# Nanobody recognition of TsaE

A surface that mixes exposed hydrocarbon with charged groups poses two problems at once: a binder must shield the nonpolar side chains from water, yet leave the charges either solvated or paired. The site studied here, on the tRNA threonylcarbamoyladenosine biosynthesis protein TsaE from Planctomycetota, was such a surface, assembled from helices, strands and loops.

Target sequence: MSTSSDTQAVFIVTTSSEKETMELGRKIGGLLVPGDVVALTGSLGSGKTTLVKGLASGLGIGDVREVRSASFLLVAEYKARIPIYHFDAYRLEGAGEMYDLGCDEIFWGDGVSVVEWADRVEECLPENCLRISMHIEGPASRRITVSSRGKRYDGMVSSLKRGGL

The binder was a nanobody (VHH) of 122 residues, with this starting sequence: QVQLQESGGGSVQPGGSLTLSCAASGYTSGIYAMGWFRQAPGKENEGVAAIIAKSGSTTYADSVKGRFTISRDNAKDTVYLRMNSLKPEDTAIYYCASLARVEGRPVLLTYWGQGTQVTVSS

Predicted starting complex, target first:
């Protein structure tokens, strides 16, 4: 297929509370395996960290309050069924600094990587990754778009659509 | 094994200055980032400043911007936190942290120092 549209799976959902956003994250997290990369975008205050707490919960973290902003050491590791590597690219100038942090070694390693502000570091992201975009629609309302890049993630997105959440 | 040795803590009056240092040793691969965190009595651990080892790019907490400066001595794997215009609310235990990979481990790890007390009081 030579079209520019890319035949990728897309799942769009509106959440109306922090609890619903965390529950979506939990369901996604339950599907993640070592080597998965989640590219997360959205404005400040859109609920990215709430979604990361959900992802961590789905991976079996003991206390979601351990999930915090990664901004000060630029990546945080959380212990769950497998390691969770949480990157925050907000203050990075681009992919070069992600490579300086060793992102390629981490992405191909033993855990799951979640990259906040992933649009700032697009060049370093794996060809195959799961994309989640968060948009504020109201004080507690978020429109969340889950889309795939690569065959593995197409199946995951389709499973989420079928499950109805 | 990786060791982080903090020094430079102490007591000063409001408006005073201190410089903390943290020397890293015992690693065999590389340090990716270093930084400072602090924990005041009854409060959660919070990030203060960090520096990416290769690029030198820095990040600061809003509460310390313009007063604190993080820097790194590339030759010695030592990071410094110069703290000016100190306030009583800066009183805390300050911890050095490094993000590094150690040979033989497949994961990136955060290593922590023992902490050094900074007290700002009149």
């Amino acid at each position: 297929m030579s079209t520019s549209s890319d035949t990728q799976a897309v799942f769009i959902v509106t959440t109306s509370s922090e609890k619903e956003t965390m529950e979506l994250g939990r369901k996604i997290g339950g599907l993640l395996v070592p080597g998965d990369v989640v590219a997360l975008t959205g404005s400040l205050g859109s609920g990215k960290t709430t979604l990361v707490k959900g992802l961590a919960s789905g991976l079996g973290i003991g206390d979601v309050r351990e999930v915090r902003s990664a901004s000060f050491l630029l990546v945080a590791e959380y212990k769950a069924r497998i390691p969770i590597y949480h990157f925050d690219a907000y203050r990075l100038e681009g992919a070069g600094e992600m490579y300086d942090l060793g992102c390629d070694e981490i992405f191909w390693g033993d855990g799951v990587s979640v990259v906040e502000w992933a649009d700032r570091v697009e060049e370093c992201l794996p060809e195959n990754c799961l994309r989640i975009s968060m948009h504020i629609e109201g004080p507690a309302s978020r429109r969340i778009t889950v889309s795939s890049r690569g065959k593995r993630y197409d199946g995951m997105v389709s499973s989420l659509k079928r499950g109805g959440l | 094994q990786v060791q982080l040795q903090e020094s430079g803590g102490g007591s000063v009056q409001p408006g005073g200055s201190l410089t903390l240092s943290c020397a890293a040793s015992g690693y065999t691969s590389g340090i990716y980032a270093m930084g400072w965190f602090r924990q005041a009595p009854g409060k959660e651990n919070e990030g203060v400043a960090a520096i990416i080892a290769k690029s030198g790019s820095t990040t600061y907490a809003d509460s310390v911007k313009g007063r604190f400066t993080i820097s790194r001595d590339n030759a010695k794997d030592t990071v410094y936190l110069r703290m000016n215009s100190l306030k009583p609310e800066d009183t805390a235990i300050y911890y050095c942290a490094s993000l590094a990979r150690v040979e033989g481990r497949p994961v990136l790890l955060t290593y922590w120092g023992q902490g050094t007390q900074v007290t700002v009081s009149s």

All structures and outcomes were computed, so a prediction and not an assay decided each comparison. Residues are numbered sequentially along each chain, without an antibody scheme.

At the outset, the binder's F37, A50, I52, T59 and L99 covered the target's hydrophobic stretch F72, L73, L74 and V75. Binder K54 and R101 formed salt bridges with the target's helical residues D100 and E105, respectively. Each variant was compared with the parent, meaning the best design up to that point.

1. With V to S at position 107, the binder was predicted to bind about as strongly as before. This CDR3 valine had rested against target Y85, and serine hydrogen-bonded to the same residue. Tyrosine offers both a ring and a hydroxyl, so one kind of contact may have compensated for the other. The mutation was not kept.

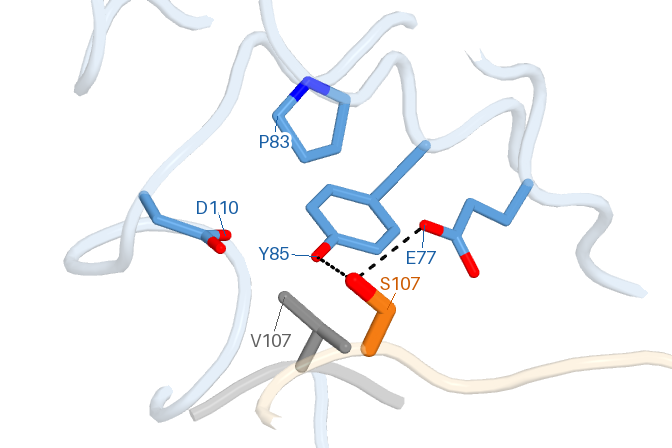
V to S at position 107, with the old side chain in gray, the new one in orange, and target E77, P83, Y85 and D110 in blue. Here and below, any dashes link polar atoms that lie close in one sampled model; only those that persist from model to model count as bonds in the text.

2. When A to K at position 33, S to T at position 57 and L to D at position 109 were introduced, the computed verdict for binding was impairment. In the parent, A33 had grazed target L73 and L101, S57 had hydrogen-bonded to target E97, and L109 had just reached target E77. The variant could not be placed reliably on the target, leaving its contacts unknown. A lysine charge beside two leucines was a plausible liability, but no mutation could be blamed individually, and all three were dropped.

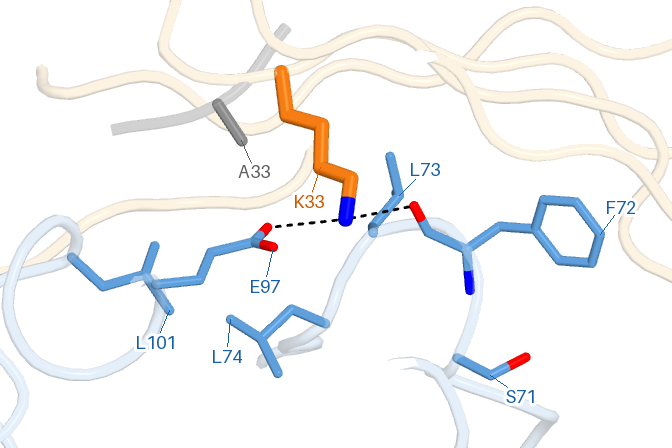
A to K at position 33, shown with target F72, L73, L74, E97 and L101.

3. Once the binder acquired T to R at position 110, the modelled complex was about as stable as before. Threonine had only brushed target L73, whereas the longer arginine lay along L73 and A76 and hydrogen-bonded to the backbone of V75. The cost of ordering a flexible CDR3 side chain may have offset these additions, and the parent stood.

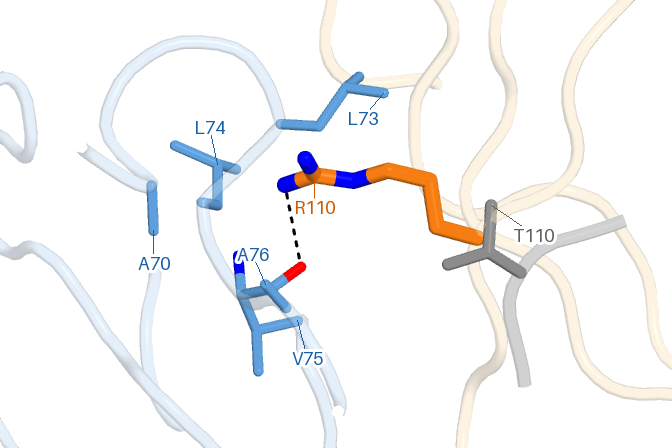
T to R at position 110, beside the target stretch from L73 to A76.

4. With A to V at position 33, the binder could be expected to bind much as it had. Alanine's glancing contacts with target L73 and L101 gave way to firmer packing against L73, which binder A97 now met as well. This CDR1 position apparently had room for a small branched group without profiting from it, and alanine stayed.

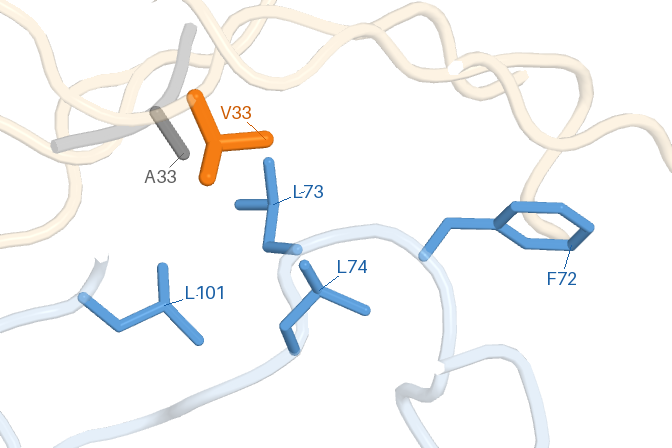
A to V at position 33, with target F72, L73, L74 and L101.

5. Mutated from M to V at position 34, the binder was predicted to hold the target about as strongly. Both side chains made only marginal contact with target L73, suggesting that this CDR1 position had little direct part in recognition. The parent was retained.

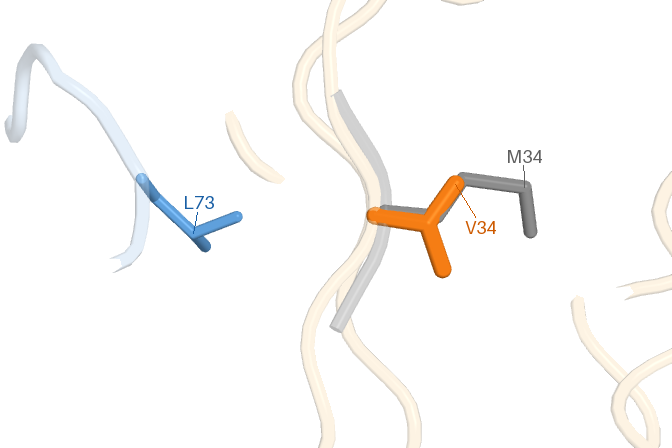
M to V at position 34 near target L73, with the old binder superimposed on the new pose.

6. For Y to D at position 32, V to I at position 107 and L to T at position 108 together, the computed verdict was essentially no change. Residue 32 kept its contact with target L101 but lost that with D100, as might be expected of neighbouring carboxylates. Binder I107 reached target I106 in addition to Y85, while residue 108 exchanged packing against I106 for a hydrogen bond to the target backbone at L101. Gains and losses may have cancelled, and none of the mutations was kept.

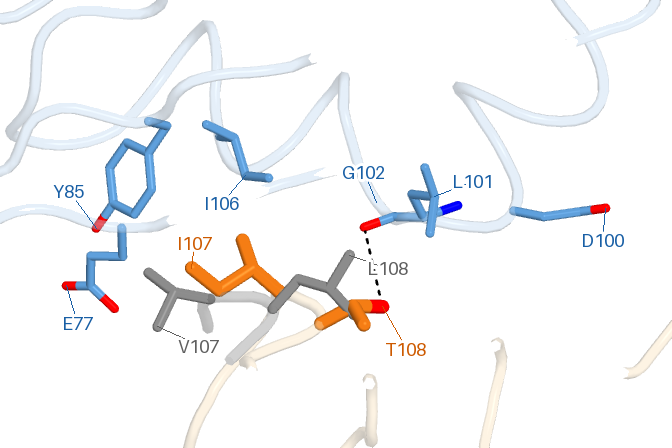
V to I at position 107 and L to T at position 108, with target Y85, L101 and I106 and the old binder overlaid on the new pose.

7. With T to I at position 59, the predicted stability of the complex stayed about level. Isoleucine preserved this CDR2 residue's contacts with target F72 and R91 and added L74, and the backbone of binder Y60 gained a hydrogen bond to R91. The contacts did not explain why this fuller fit brought no benefit. Threonine remained.

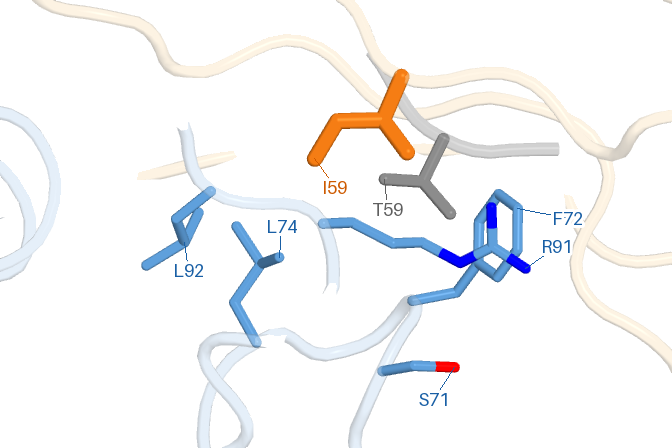
T to I at position 59, among target F72, L74 and R91.

8. With I to N at position 52, S to G at position 55 and V to P at position 107, the binder was expected to bind much as before. Isoleucine's packing against target L74 and E97 dwindled to a slight touch on L74, and residue 55 lost its faint contacts with target E97 and D100. Proline left target Y85 and merely skimmed I106. This tolerance of a sparser interface had no evident explanation, and the variant was set aside.

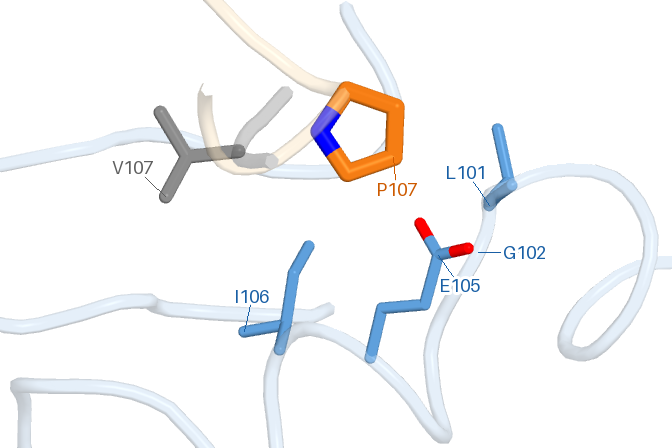
V to P at position 107, with target L101, E105 and I106 and the old binder laid over the new pose.

9. Carrying L to M at position 108, the binder bound about as strongly in the prediction. Leucine had leaned on target I106, and methionine settled against target L101 instead. Exchanging one aliphatic partner for another was apparently an even trade, so the parent continued.

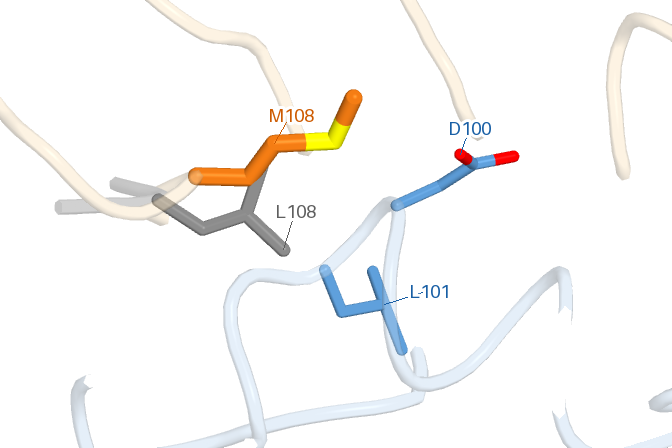
L to M at position 108, with target D100 and L101 and the old binder superimposed on the new pose.

10. When R to K at position 101 was introduced, the computed effect on binding was negligible. Lysine maintained the salt bridge from CDR3 to target E105, suggesting that positive charge mattered more here than the shape of the group bearing it. Arginine was retained.

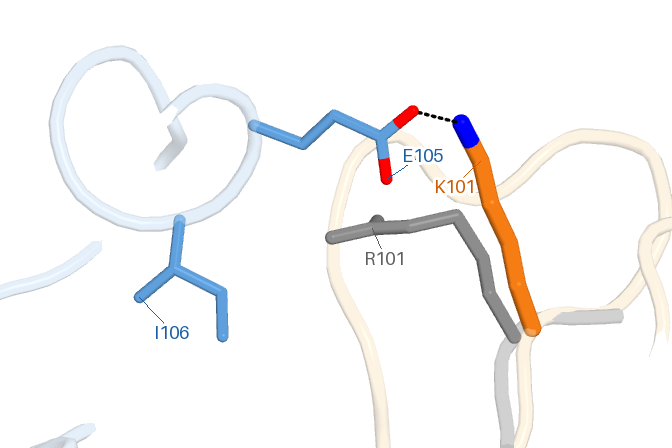
R to K at position 101, with target E105 and I106.

11. Given V to P at position 107 alone, the modelled complex was about as stable as the parent's. Valine's packing against target Y85 was reduced to light contact with Y85 and E105. That packing therefore seemed dispensable in this parent, which remained the starting design.

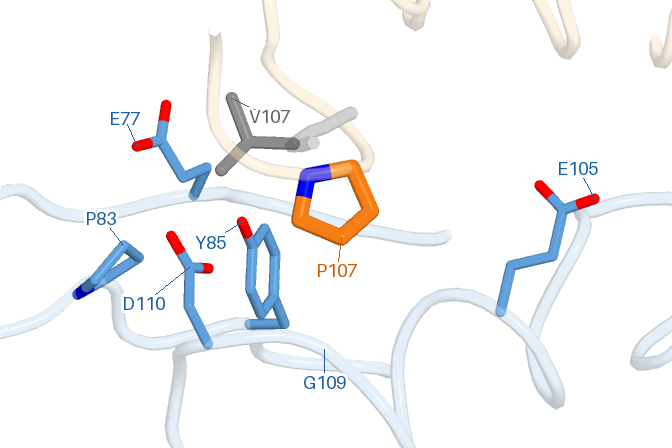
V to P at position 107, shown with target Y85, E105 and D110.

12. With Y to R at position 32, S to Y at position 57 and L to F at position 108, the binder was predicted to bind more avidly. Residue 32 gave up target D100, stayed against L101 and formed a salt bridge with E105. Residue 57, formerly hydrogen-bonded to target E97, now lay against E93 and E97 and hydrogen-bonded to the backbone of R91. Phenylalanine kept leucine's contact with target I106. The pose also shifted: binder I52 met target D100, and binder D62 paired with target R91, which binder T59 released. This comparison alone could not apportion the credit, and all three mutations passed into the new parent.

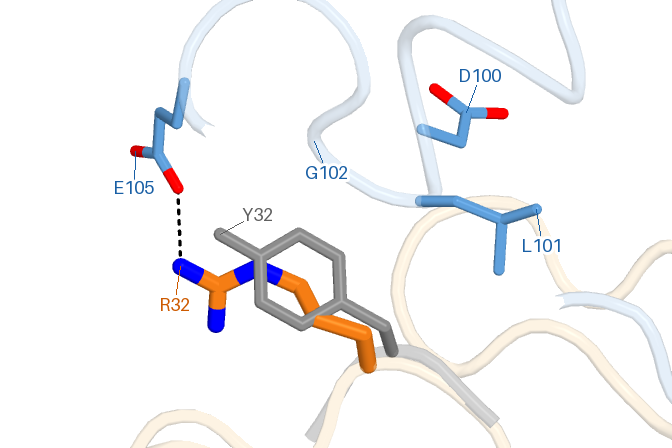
Y to R at position 32, with target D100, L101, G102 and E105.

13. Mutated from V to S at position 107, this parent was predicted to bind more strongly. Packing against target Y85 was replaced by a hydrogen bond to the target loop residue D110. Binder I52 and T59 also closed on target L74, and T59 regained R91. The same mutation had been neutral in variant 1, where serine bonded to Y85, so its value probably depended on the altered pose or neighbours. It was carried forward.

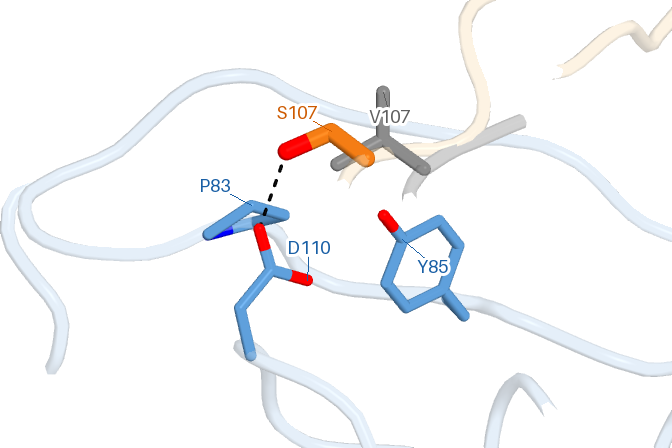
V to S at position 107, with target P83, Y85 and D110.

14. For S to N at position 107, the computed verdict was no appreciable change. Asparagine touched target D110 without the hydrogen bond, and binder P106 lost its own contact with D110. The serine's bond was thus unlikely to be the whole reason for the preceding gain. Serine stayed in the parent.

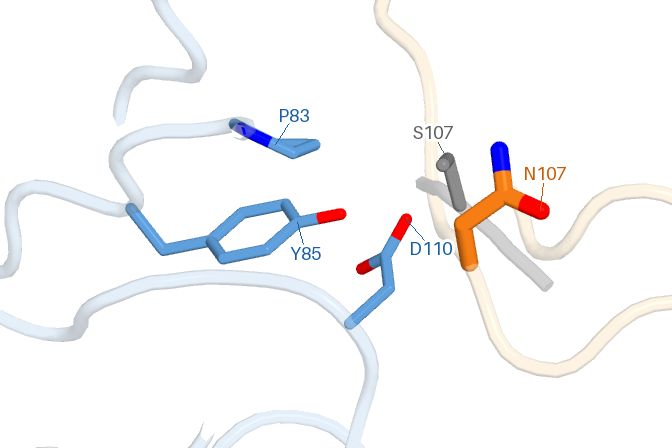
S to N at position 107, with target P83, Y85 and D110.

15. Once the binder acquired R to T at position 32, the modelled complex was less stable. Threonine still met target L101 but could not form the salt bridge with E105. CDR3 contacts also changed, as binder P106 and S107 left target D110 for G109 and Y85, respectively, and binder F108 reached target V75. Binder T59 lost target L74. The missing charge pair was the simplest explanation, and it fitted variant 6, where aspartate had replaced a tyrosine with no such bridge to lose. Arginine was kept.

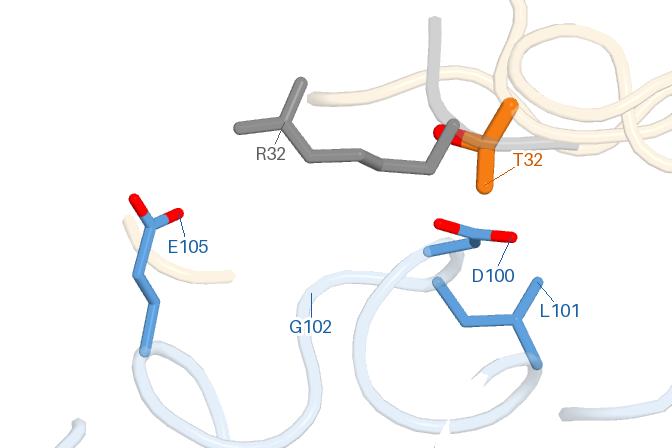
R to T at position 32, with target D100, L101 and E105.

16. With Y to S at position 57, the binder was expected to bind far less avidly. Serine recovered its hydrogen bond to target E97 but forfeited the packing against E93 and E97 and the bond to the R91 backbone. Farther away, binder P106 parted from target D110 and binder F108 from target Y85. Tyrosine probably served as an anchor for this pose, since its ring can cover the methylene groups of glutamates while its hydroxyl reaches a partner too distant for serine. It remained in the parent.

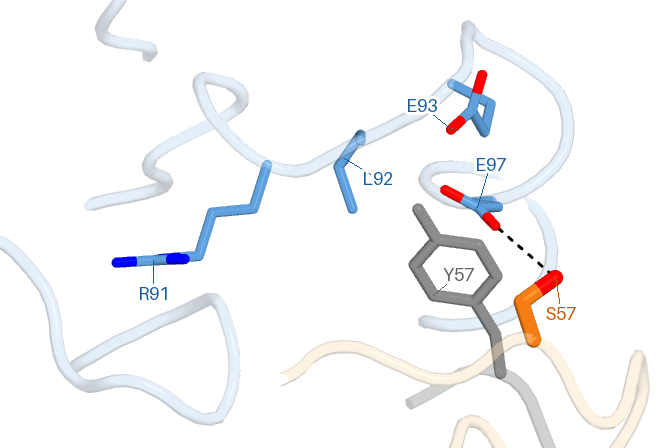
Y to S at position 57, with target R91, L92, E93 and E97.

17. With L to E at position 109, the binder was predicted to hold the target more strongly. Leucine had hardly engaged target E77 and K79, whereas glutamate formed a salt bridge with K79. Charge pairing seemed to suit this polar spot well enough to outweigh the loss of the contacts from binder P106 and S107 to target D110. Aspartate had appeared here in variant 2, but its accompanying mutations prevented a fair comparison. The glutamate variant became the parent.

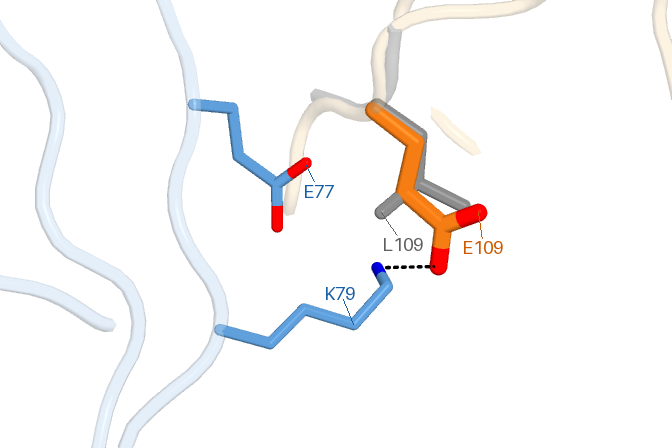
L to E at position 109, with target E77 and K79.

18. When L to M at position 99 was introduced, predicted binding was essentially unchanged. Methionine retained the contact with target V75 and extended to E77 and Y85, all strand residues. Leucine presumably already supplied the useful nonpolar cover, and the mutation was not adopted.

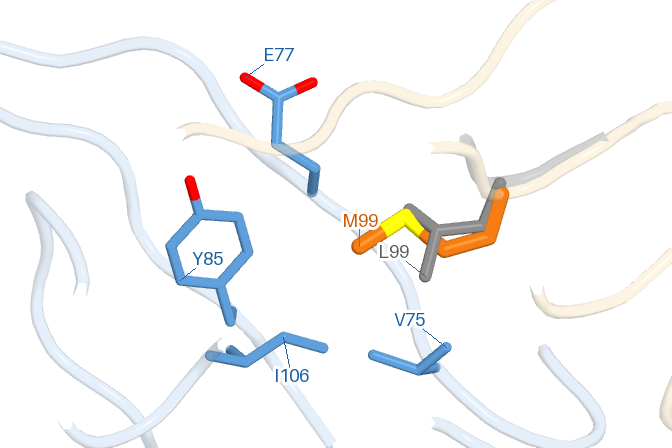
L to M at position 99, with target V75, E77, Y85 and I106.

The best design overall was variant 17, which had a confidently modelled interface and was predicted to bind far better than the starting nanobody. It combined Y to R at position 32, S to Y at position 57, V to S at position 107, L to F at position 108 and L to E at position 109.

Final sequence: QVQLQESGGGSVQPGGSLTLSCAASGYTSGIRAMGWFRQAPGKENEGVAAIIAKSGYTTYADSVKGRFTISRDNAKDTVYLRMNSLKPEDTAIYYCASLARVEGRPSFETYWGQGTQVTVSS

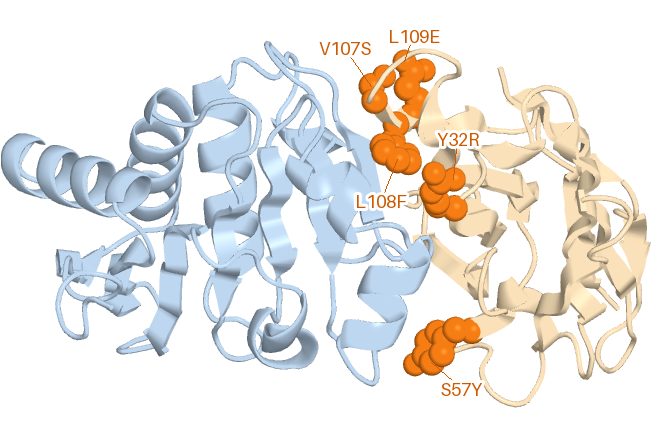
The whole final complex, with the target in pale blue, the binder in pale orange and the side chains that differ from the start as orange spheres.

Against this target, the predictions favored a nonpolar core accompanied by complementary charges. Binder F37, A50, I52, T59, A61, A97 and L99 covered the target from F72 to V75. Binder F108 lay against target Y85, E105 and I106, although its own contribution was never isolated. The clearest preferences were for tyrosine at position 57, spanning target R91, E93 and E97; arginine at position 32, paired with target E105; and glutamate at position 109, paired with target K79. Either arginine or lysine served at position 101, and the binder's framework residues E44 and D62 matched target R68 and R91. A small polar residue, serine or asparagine, suited position 107, though serine's advantage appeared only after the pose had shifted.

The predictions argued against shrinking residue 57 to serine or replacing the cation at position 32 with threonine, and, less certainly, against placing lysine among the target's leucines at position 33. Extra contact with the hydrophobic stretch from positions 33, 59 or 110 brought no computed benefit in the starting design. The favored mutations lay instead where the binder faced the target's charged and polar groups.